Editing a nanobody against a DUF600 family protein

Target, a DUF600 family protein from Gammaproteobacteria: MSDQALYQKIGQLLVDAGPSNAREIVVRAELFSEGDGGKYEFDYIDNGGVLDWFTPDGRAVGDLTELLVQLRDYFLINDLTAGKGAWSGCEISLAVDKMKLGIKFNYDE

Starting binder, a 124-residue nanobody (VHH): EVQLVESGGGLVQPGGSLTLSCAASGFTISDRSMAWYRQAPGKKRELVAGITSEGITNYMDSVKGRFTISRDNAKNSVYLQMNSLRAEDTAVYYCATDDEPFVIFLPNTDDLLWGQGTLVTVSS

Computed backbone of the complex, before any changes:
């Protein structure tokens, strides 16, 4: 799967999994070293600017983990980590109405 | 005044190469993500390639391996090296940016700053 396809699927998954009134979605993810799961926090800002949290269904979390593992493998295969090794997690933000995806990668050991 | 100006387009034969340039003025690109989009007649604008302020790149499937996006912050410019050009690459190519530093551009990302475009024609 290409890098653009991975990012597009991540963005669309968050739109589908998030509350229907979400204006912005924020995900903090820490991937397990085995690549079989992760630790997640899901937050959103509603149309009125109010911050809250949500719990997507387990299938959406599983699908997100698969996409993030594929993205991490893509970074390693394409030497995109600037010598830092595999990233361990990320913070994802999505402005839903404009489809502005932001990702900050974490390289904690 | 804030603007992006593309250059380097032209007529090229299939299999040929071109380098597109995008010069930014009125702001610095060093803390911004940059992208190249293209639009062929009668089609929606599509995301060709993106590059973050940290140098993380992404490409559409049909150009991966043939096109390379790069940035030169000292020259306040972003480039698209296009190799092995095909007729389907014929389009107006646009440089785009956003004011947020970690943006990953998607094909449907809205509310961007755009250049005026440069025409690339691939024809024998």
């Amino acid at each position: 799967m290409s890098d653009q396809a991975l990012y597009q699927k991540i963005g669309q998954l968050l739109v589908d999994a998030g509350p229907s009134n979400a204006r912005e979605i924020v995900v903090r993810a820490e991937l397990f070293s085995e690549g079989d799961g992760g630790k997640y926090e899901f937050d959103y800002i509603d149309n009125g600017g109010v911050l809250d949290w949500f719990t997507p269904d387990g299938r959406a979390v599983g699908d997100l983990t698969e996409l993030l593992v594929q993205l991490r493998d893509y970074f390693l295969i394409n030497d995109l980590t600037a010598g830092k090794g595999a990233w361990s997690g990320c913070e994802i933000s999505l402005a839903v109405d404009k489809m502005k995806l932001g990702i900050k990668f974490n390289y904690d050991e | 005044e804030v603007q992006l100006v593309e250059s380097g387009g032209g007529l090229v034969q299939p299999g040929g190469s071109l380098t597109l340039s995008c010069a930014a003025s009125g702001f610095t690109i060093s803390d911004r993500s940059m992208a190249w989009y293209r639009q062929a007649p009668g089609k929606k604008r599509e995301l060709v390639a993106g590059i973050t302020s940290e140098g993380i790149t992404n490409y559409m499937d049909s150009v991966k391996g043939r096109f390379t996006i790069s940035r030169d912050n000292a020259k306040n410019s972003v480039y698209l090296q296009m190799n092995s050009l095909r007729a389907e690459d014929t389009a107006v190519y646009y440089c785009a940016t956003d004011d947020e530093p970690f943006v990953i551009f998607l094909p449907n990302t809205d509310d961007l700053l755009w250049g005026q475009g440069t025409l690339v024609t691939v024809s024998s």

The site combines a target strand, M99 to F105, with nearby helical residues including D3, Q4, Y7, Q8, Y74, F75 and K98. The binder's CDR3 loop lies along that strand and forms backbone hydrogen bonds with it, while CDR2 and the framework reach the helices. Numbering is sequential along each chain and follows no antibody scheme.

Every structure and outcome here is computed, with no affinity measurement behind it. Each mutant is made from, and compared with, the parent, meaning the best design so far. All edits are in the binder.

1. What does I104L+D111S do? I104 rests against target Y7, L101 and I103 and pairs its backbone with target L101, while D111 touches target K98. Prediction: the mutant greatly underperforms in silico, and the parent stays. No reliable bound structure emerges, and this pair alone cannot tell us which edit matters.

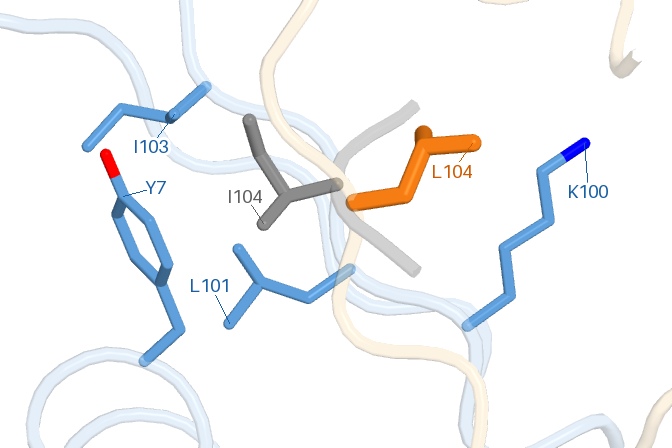
I104L beside target Y7, K100, L101 and I103, with the old side chain in gray, the new one in orange and target residues in blue. The close-ups each come from a single predicted structure, whose polar contacts are dashed; a bond that most other predictions lack is treated as absent in the text.

2. What about I104L alone, at the same patch of target Y7, L101 and I103? Prediction: it is expected to bind far worse and is dropped. Its placement on the target is uncertain. Leucine and isoleucine have the same size but branch at different carbons, so shape probably matters in this version of the loop.

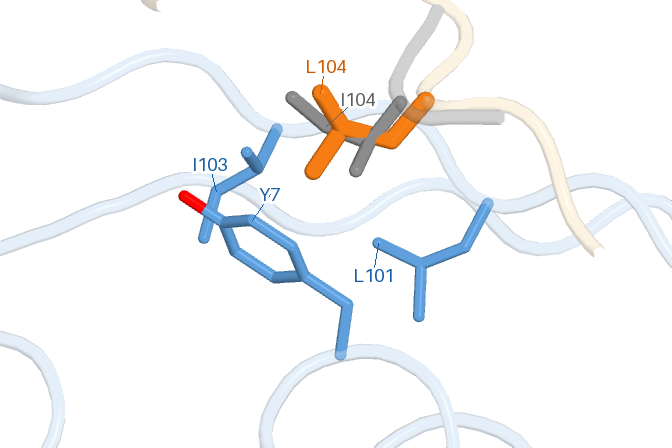
I104L with target Y7, L101 and I103.

3. How does I56D+N108G fare, given that I56 lies against target F75 and F105, and N108 against target M99? Prediction: it underperforms in silico by a wide margin and is set aside. No dependable complex is found. A charge may be costly beside two aromatic rings, and glycine may loosen CDR3, but the effects cannot be separated.

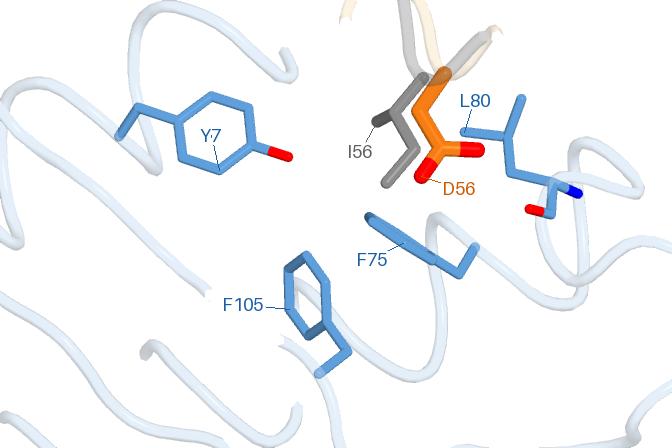
I56D laid onto the parent's pose, near target Y7, F75, L80 and F105.

4. What follows from I56L+I104L, where I56 meets target F75 and F105, and I104 meets target Y7, L101 and I103? Prediction: modelled binding is far worse, and the parent remains. The mutant cannot be placed with confidence. Since I104L alone does the same, we learn little about leucine at 56.

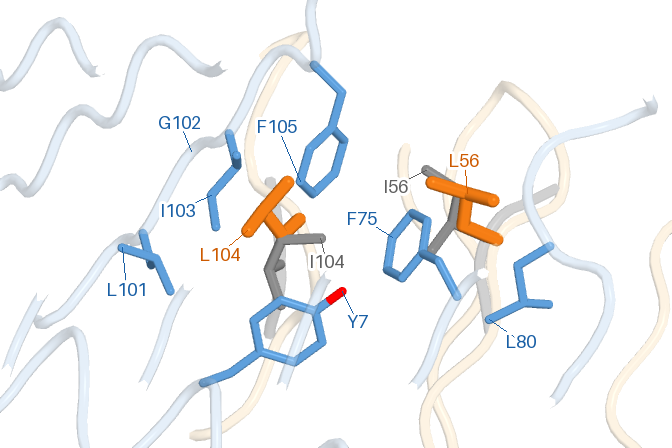
I56L+I104L laid onto the parent's pose, among target Y7, F75, L101, I103 and F105.

5. What would you expect of T57R+L106E? T57 only grazes target D3 and L80, whereas L106 nestles among target Y7, Q8, M99 and L101. Prediction: this mutant is expected to bind much worse and is not kept. It has no convincing bound arrangement. The leucine's packing may be lost with nothing to replace it, though T57R could also contribute.

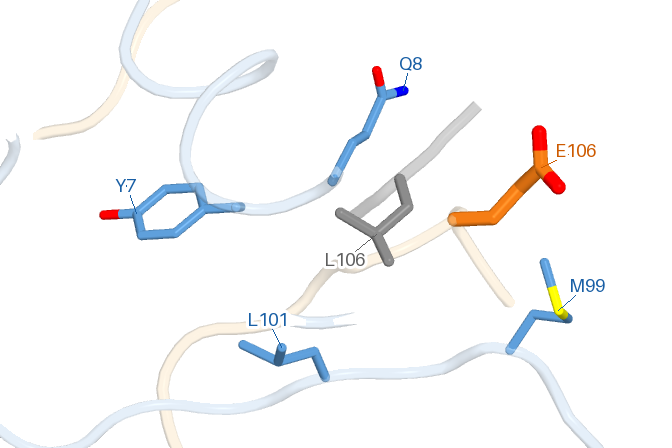
L106E with target Y7, Q8, M99 and L101.

6. What does V103I change, at a residue that just brushes target L101 and G102? Prediction: the mutant underperforms in silico, so valine stays. The bound structure is uncertain, and the valine's faint contacts do not explain the result.

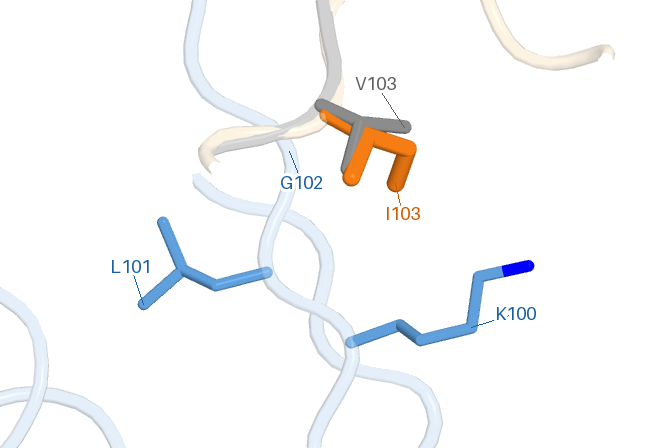
V103I near target K100, L101 and G102.

7. Where does F102L+N108V land? F102 pairs its backbone with target I103, and N108 leans on target M99. Prediction: it is modelled to bind worse, leaving the parent in place. L102 keeps the backbone bond and reaches target K104, and V108 still touches target M99. Framework L47 loses its backbone hydrogen bond to target Q4, but these mixed changes offer no clear cause.

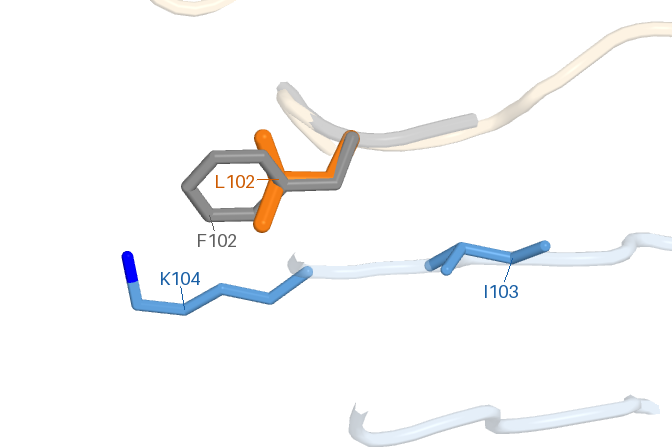
F102L beside target I103 and K104.

8. How about Y59L+D98Y? The Y59 backbone hydrogen-bonds to target D3, and D98 lies against target K100 in a salt bridge. Prediction: the pair heavily underperforms in silico and is discarded. No trustworthy complex results. Tyrosine cannot supply the aspartate's negative charge, a plausible cost, although Y59L may share responsibility.

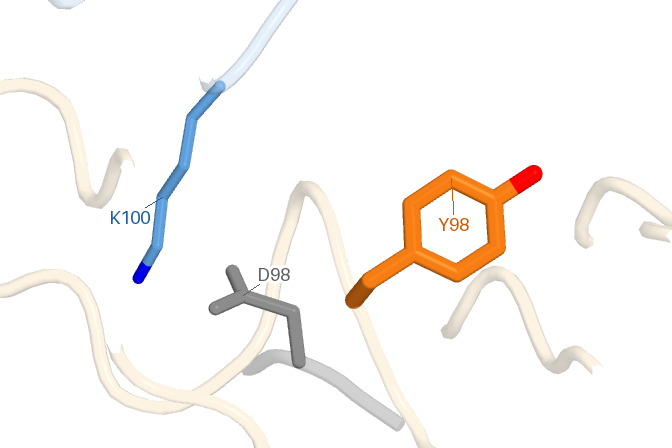
D98Y laid onto the parent's pose, next to target K100.

9. What happens with N58L+I104F, when N58 touches target D3 and Y7, and I104 touches target Y7, L101 and I103? Prediction: computed binding is far worse, and the parent is unchanged. The mutant's position is unresolved. A phenyl ring may be too bulky at 104, or leucine may suit the partly polar surroundings of 58 poorly.

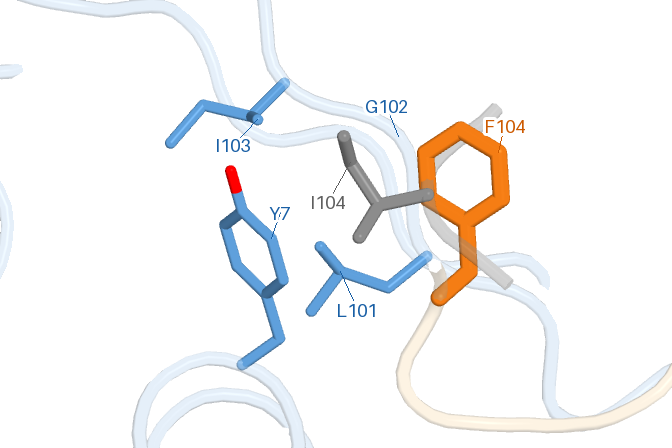
I104F with target Y7, L101, G102 and I103.

10. What comes of F102Y+L106R? F102 shares a backbone bond with target I103, and L106 sits among target Y7, Q8, M99 and L101. Prediction: the mutant outperforms the parent in silico and replaces it. Y102 keeps the bond and contacts target K104, while R106 lies against target K100 despite their like charges. Binder E100 gains a salt bridge to that lysine, binder I104 reaches target F105, and binder F105 meets target Q4. Meanwhile L47 loses its bond to target Q4, and N58 leaves target D3 and Y7. The loop seems to settle differently, with its acidic residues perhaps offsetting the repulsion, but neither edit can be credited alone.

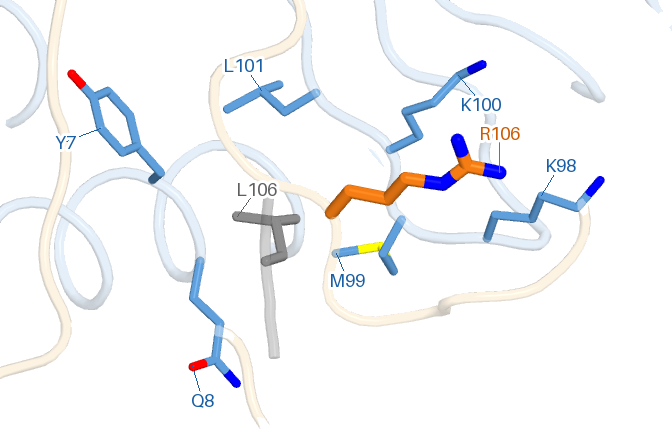
L106R with target Y7, Q8, K98, M99, K100 and L101.

11. How does Y59R+I104W compare? Y59 bonds through its backbone to target D3, and I104 now contacts target Y7, L101, I103 and F105. Prediction: it is expected to bind far worse and is dropped. There is no reliable structure to inspect. Tryptophan may crowd the patch, as suspected for phenylalanine, though neither ring is tested alone.

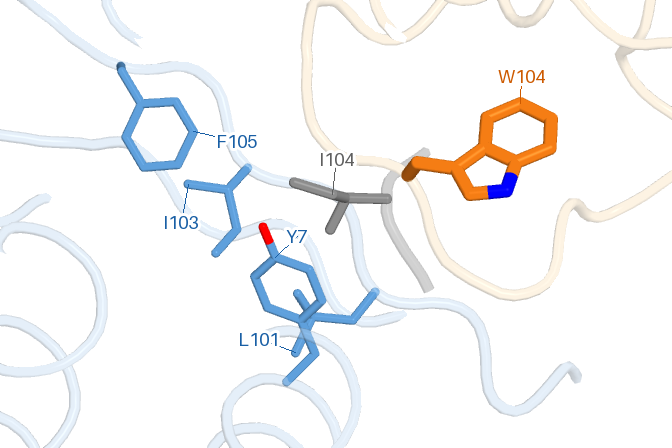
I104W among target Y7, L101, I103 and F105.

12. What does V103I do in this parent, where V103 rests on target K100? Prediction: the mutant is modelled to bind better and becomes the parent. Binder I103 keeps that contact and binder F105 gains one with target L101, while Y59 and D61 lose their hydrogen bonds to target D3 and S2. The same edit underperformed in mutant 6, so the resettled loop probably gives the extra carbon a more useful place.

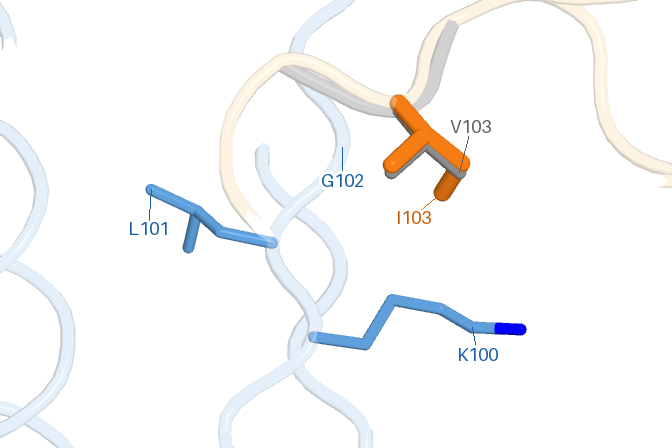
V103I beside target K100, L101 and G102.

13. And I104L+P107L? I104 touches target Y7, L101 and I103, with a backbone bond to target L101, and P107 touches target M99. Prediction: this pair outperforms in silico and is carried forward. L104 keeps that bond, adds one from its backbone to target Q4, and contacts target Y7, I103 and F105. L107 stays on target M99, both L107 and N108 pair backbones with target K98, and D111 gains contact with that lysine. Binder F105 shifts its packing from target L101 to M99. Replacing proline frees a backbone NH and relaxes the chain, which may extend the strand pairing and accommodate L104. P107L is not tested alone, however, and the parent has also changed since mutant 2.

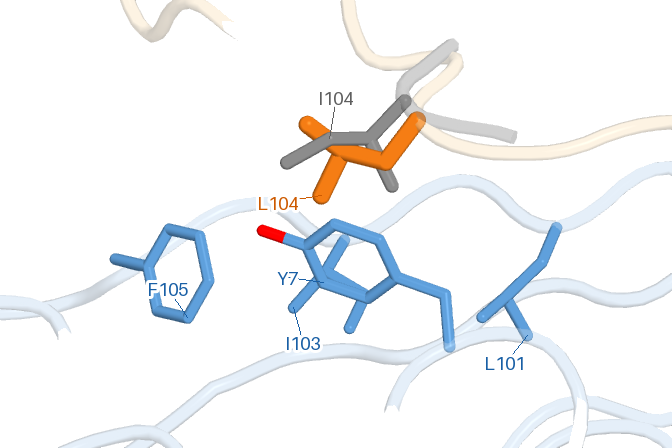
I104L with target Y7, L101, I103 and F105.

14. What is the effect of F105L+L107V? Binder F105 covers target Y7, Q8 and M99, and L107 touches target M99; their backbones bond to target L101 and K98, respectively. Prediction: expected binding is much worse, so the parent stays. No well-defined complex appears. The two smaller side chains may leave the surface around target M99 poorly covered.

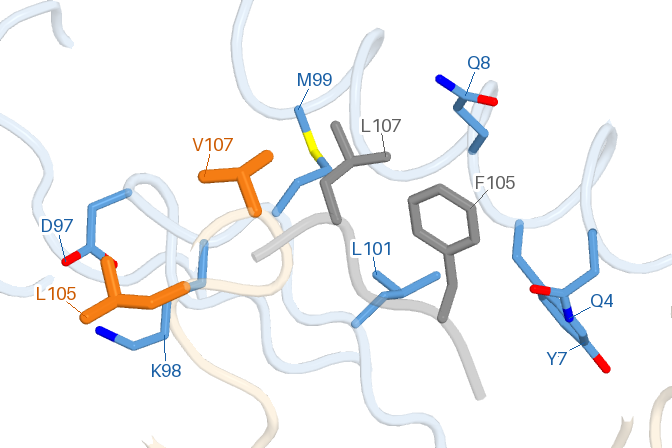
F105L+L107V laid onto the parent's pose, near target Y7, Q8, K98, M99 and L101.

15. Which way does Y102L+R106I go? Y102 lies across target G102, I103 and K104, pairing its backbone with the isoleucine, and R106 rests on target K100. Prediction: it greatly underperforms in silico and is set aside. Its placement is uncertain. Removing a like-charge pairing is evidently not enough here; the ring at 102, the long polar side chain at 106, or both may support the loop's arrangement.

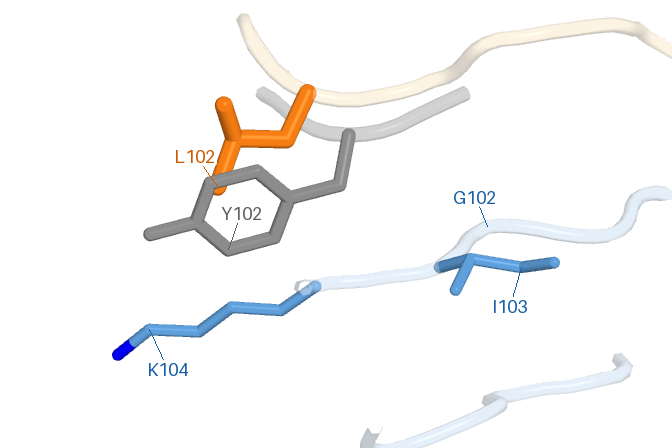
Y102L beside target G102, I103 and K104.

16. What of F105T+D111E, with binder F105 against target Y7, Q8 and M99 and backbone-bonded to target L101, and D111 against target K98? Prediction: the mutant is computed to bind far worse and is not kept. No dependable bound structure is found. Since D111E preserves the charge, losing the ring is the likelier cause, though this is not isolated.

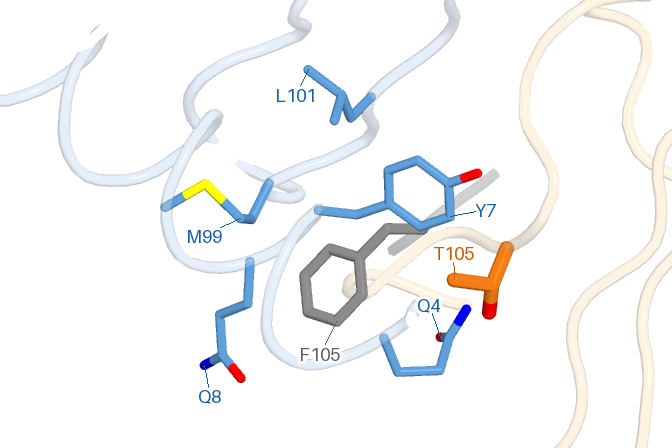
F105T laid onto the parent's pose, near target Q4, Y7, Q8, M99 and L101.

17. How does L107Y fare, where leucine touches target M99 and pairs its backbone with target K98? Prediction: it underperforms in silico by a large margin, and leucine stays. Y107 retains both interactions and also touches and hydrogen-bonds to target Q8. D111 gains a salt bridge to target K98, while R106 comes close to the same positive charge. That repulsion might contribute, but the contacts do not readily explain so large a drop.

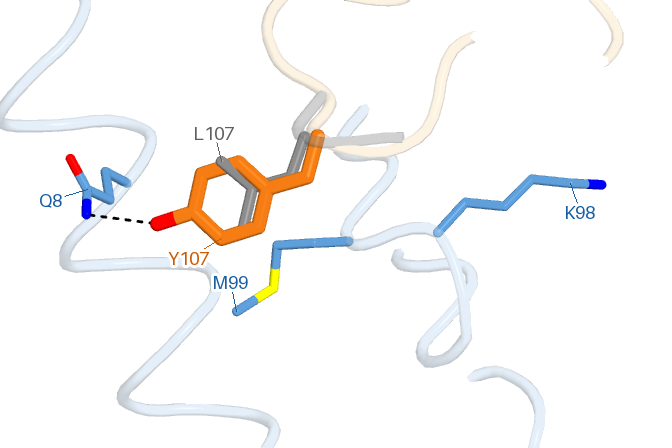
L107Y with target Q8, K98 and M99.

18. What does D99A do, given that D99 only skims target K100? Prediction: modelled binding is far worse, and the parent remains. The mutant cannot be reliably placed. So faint a contact explains little; the aspartate may instead shape CDR3 or help balance the nearby positive charges.

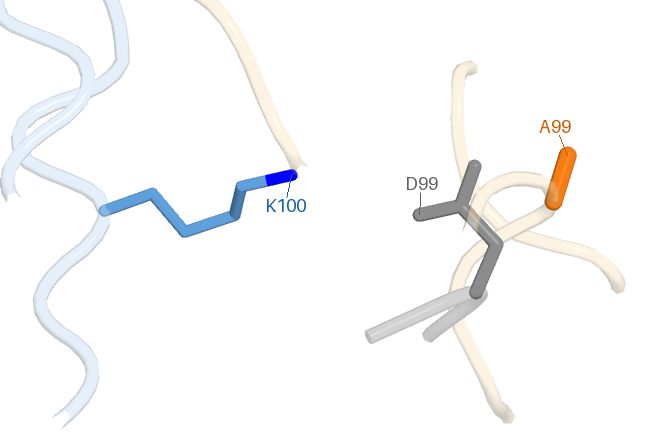
D99A laid onto the parent's pose, near target K100.

19. What follows from Y102G, where tyrosine spans target G102, I103 and K104 and bonds to the backbone of target I103? Prediction: the mutant heavily underperforms in silico and is dropped. No convincing complex emerges. Glycine can still form backbone bonds, so the likely costs are lost side-chain packing and a floppier loop.

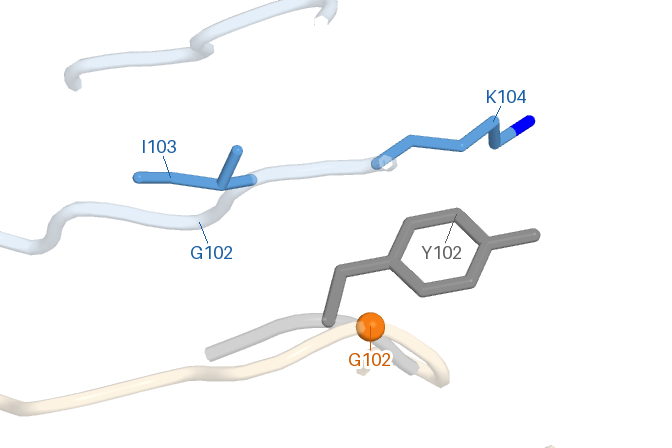
Y102G with target G102, I103 and K104.

The best design overall is mutant 13, which carries F102Y+V103I+I104L+L106R+P107L. It is predicted to bind far better than the starting nanobody, and its interface is modelled with confidence.

Final sequence: EVQLVESGGGLVQPGGSLTLSCAASGFTISDRSMAWYRQAPGKKRELVAGITSEGITNYMDSVKGRFTISRDNAKNSVYLQMNSLRAEDTAVYYCATDDEPYILFRLNTDDLLWGQGTLVTVSS

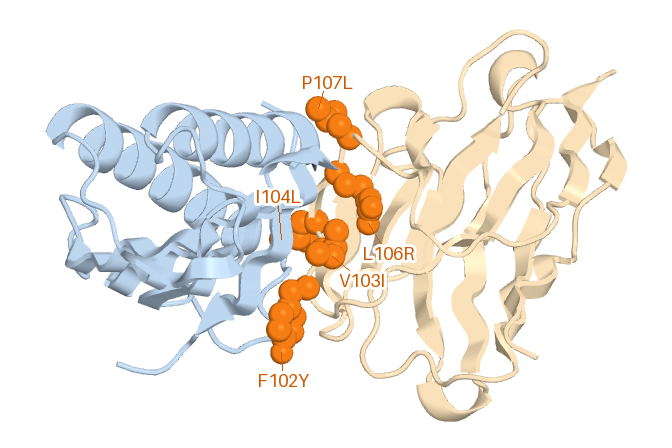
The whole final complex, with the target in pale blue, the binder in pale orange and side chains that differ from the start as orange spheres.

What, then, does this target want from a binder? The predictions favor a CDR3 that runs along the target strand, with binder 102 pairing backbones with target I103, binder 104 and 105 with target L101, and binder 107 and 108 with target K98. They favor aromatic rings at binder 102 and 105, a medium-sized aliphatic side chain at 104, and leucine at 107. Around target K100, the preferred design places I103 and R106 for packing, D98 and E100 for salt bridges, and D99 nearby. Outside CDR3, it keeps hydrophobic I56 against target F75 and F105 and pairs E54 with target K104.

The predictions argue against glycine at 102, alanine at 99 and tyrosine at 107, each tested singly. With less certainty, because the edits came in pairs, they disfavor large rings at 104, smaller side chains at 105, acids at 56 or 106, and loss of the charge at 98. Fine choices of shape depend on the rest of the loop: V103I and I104L each underperform in the starting nanobody, yet both belong to the design the predictions favor most.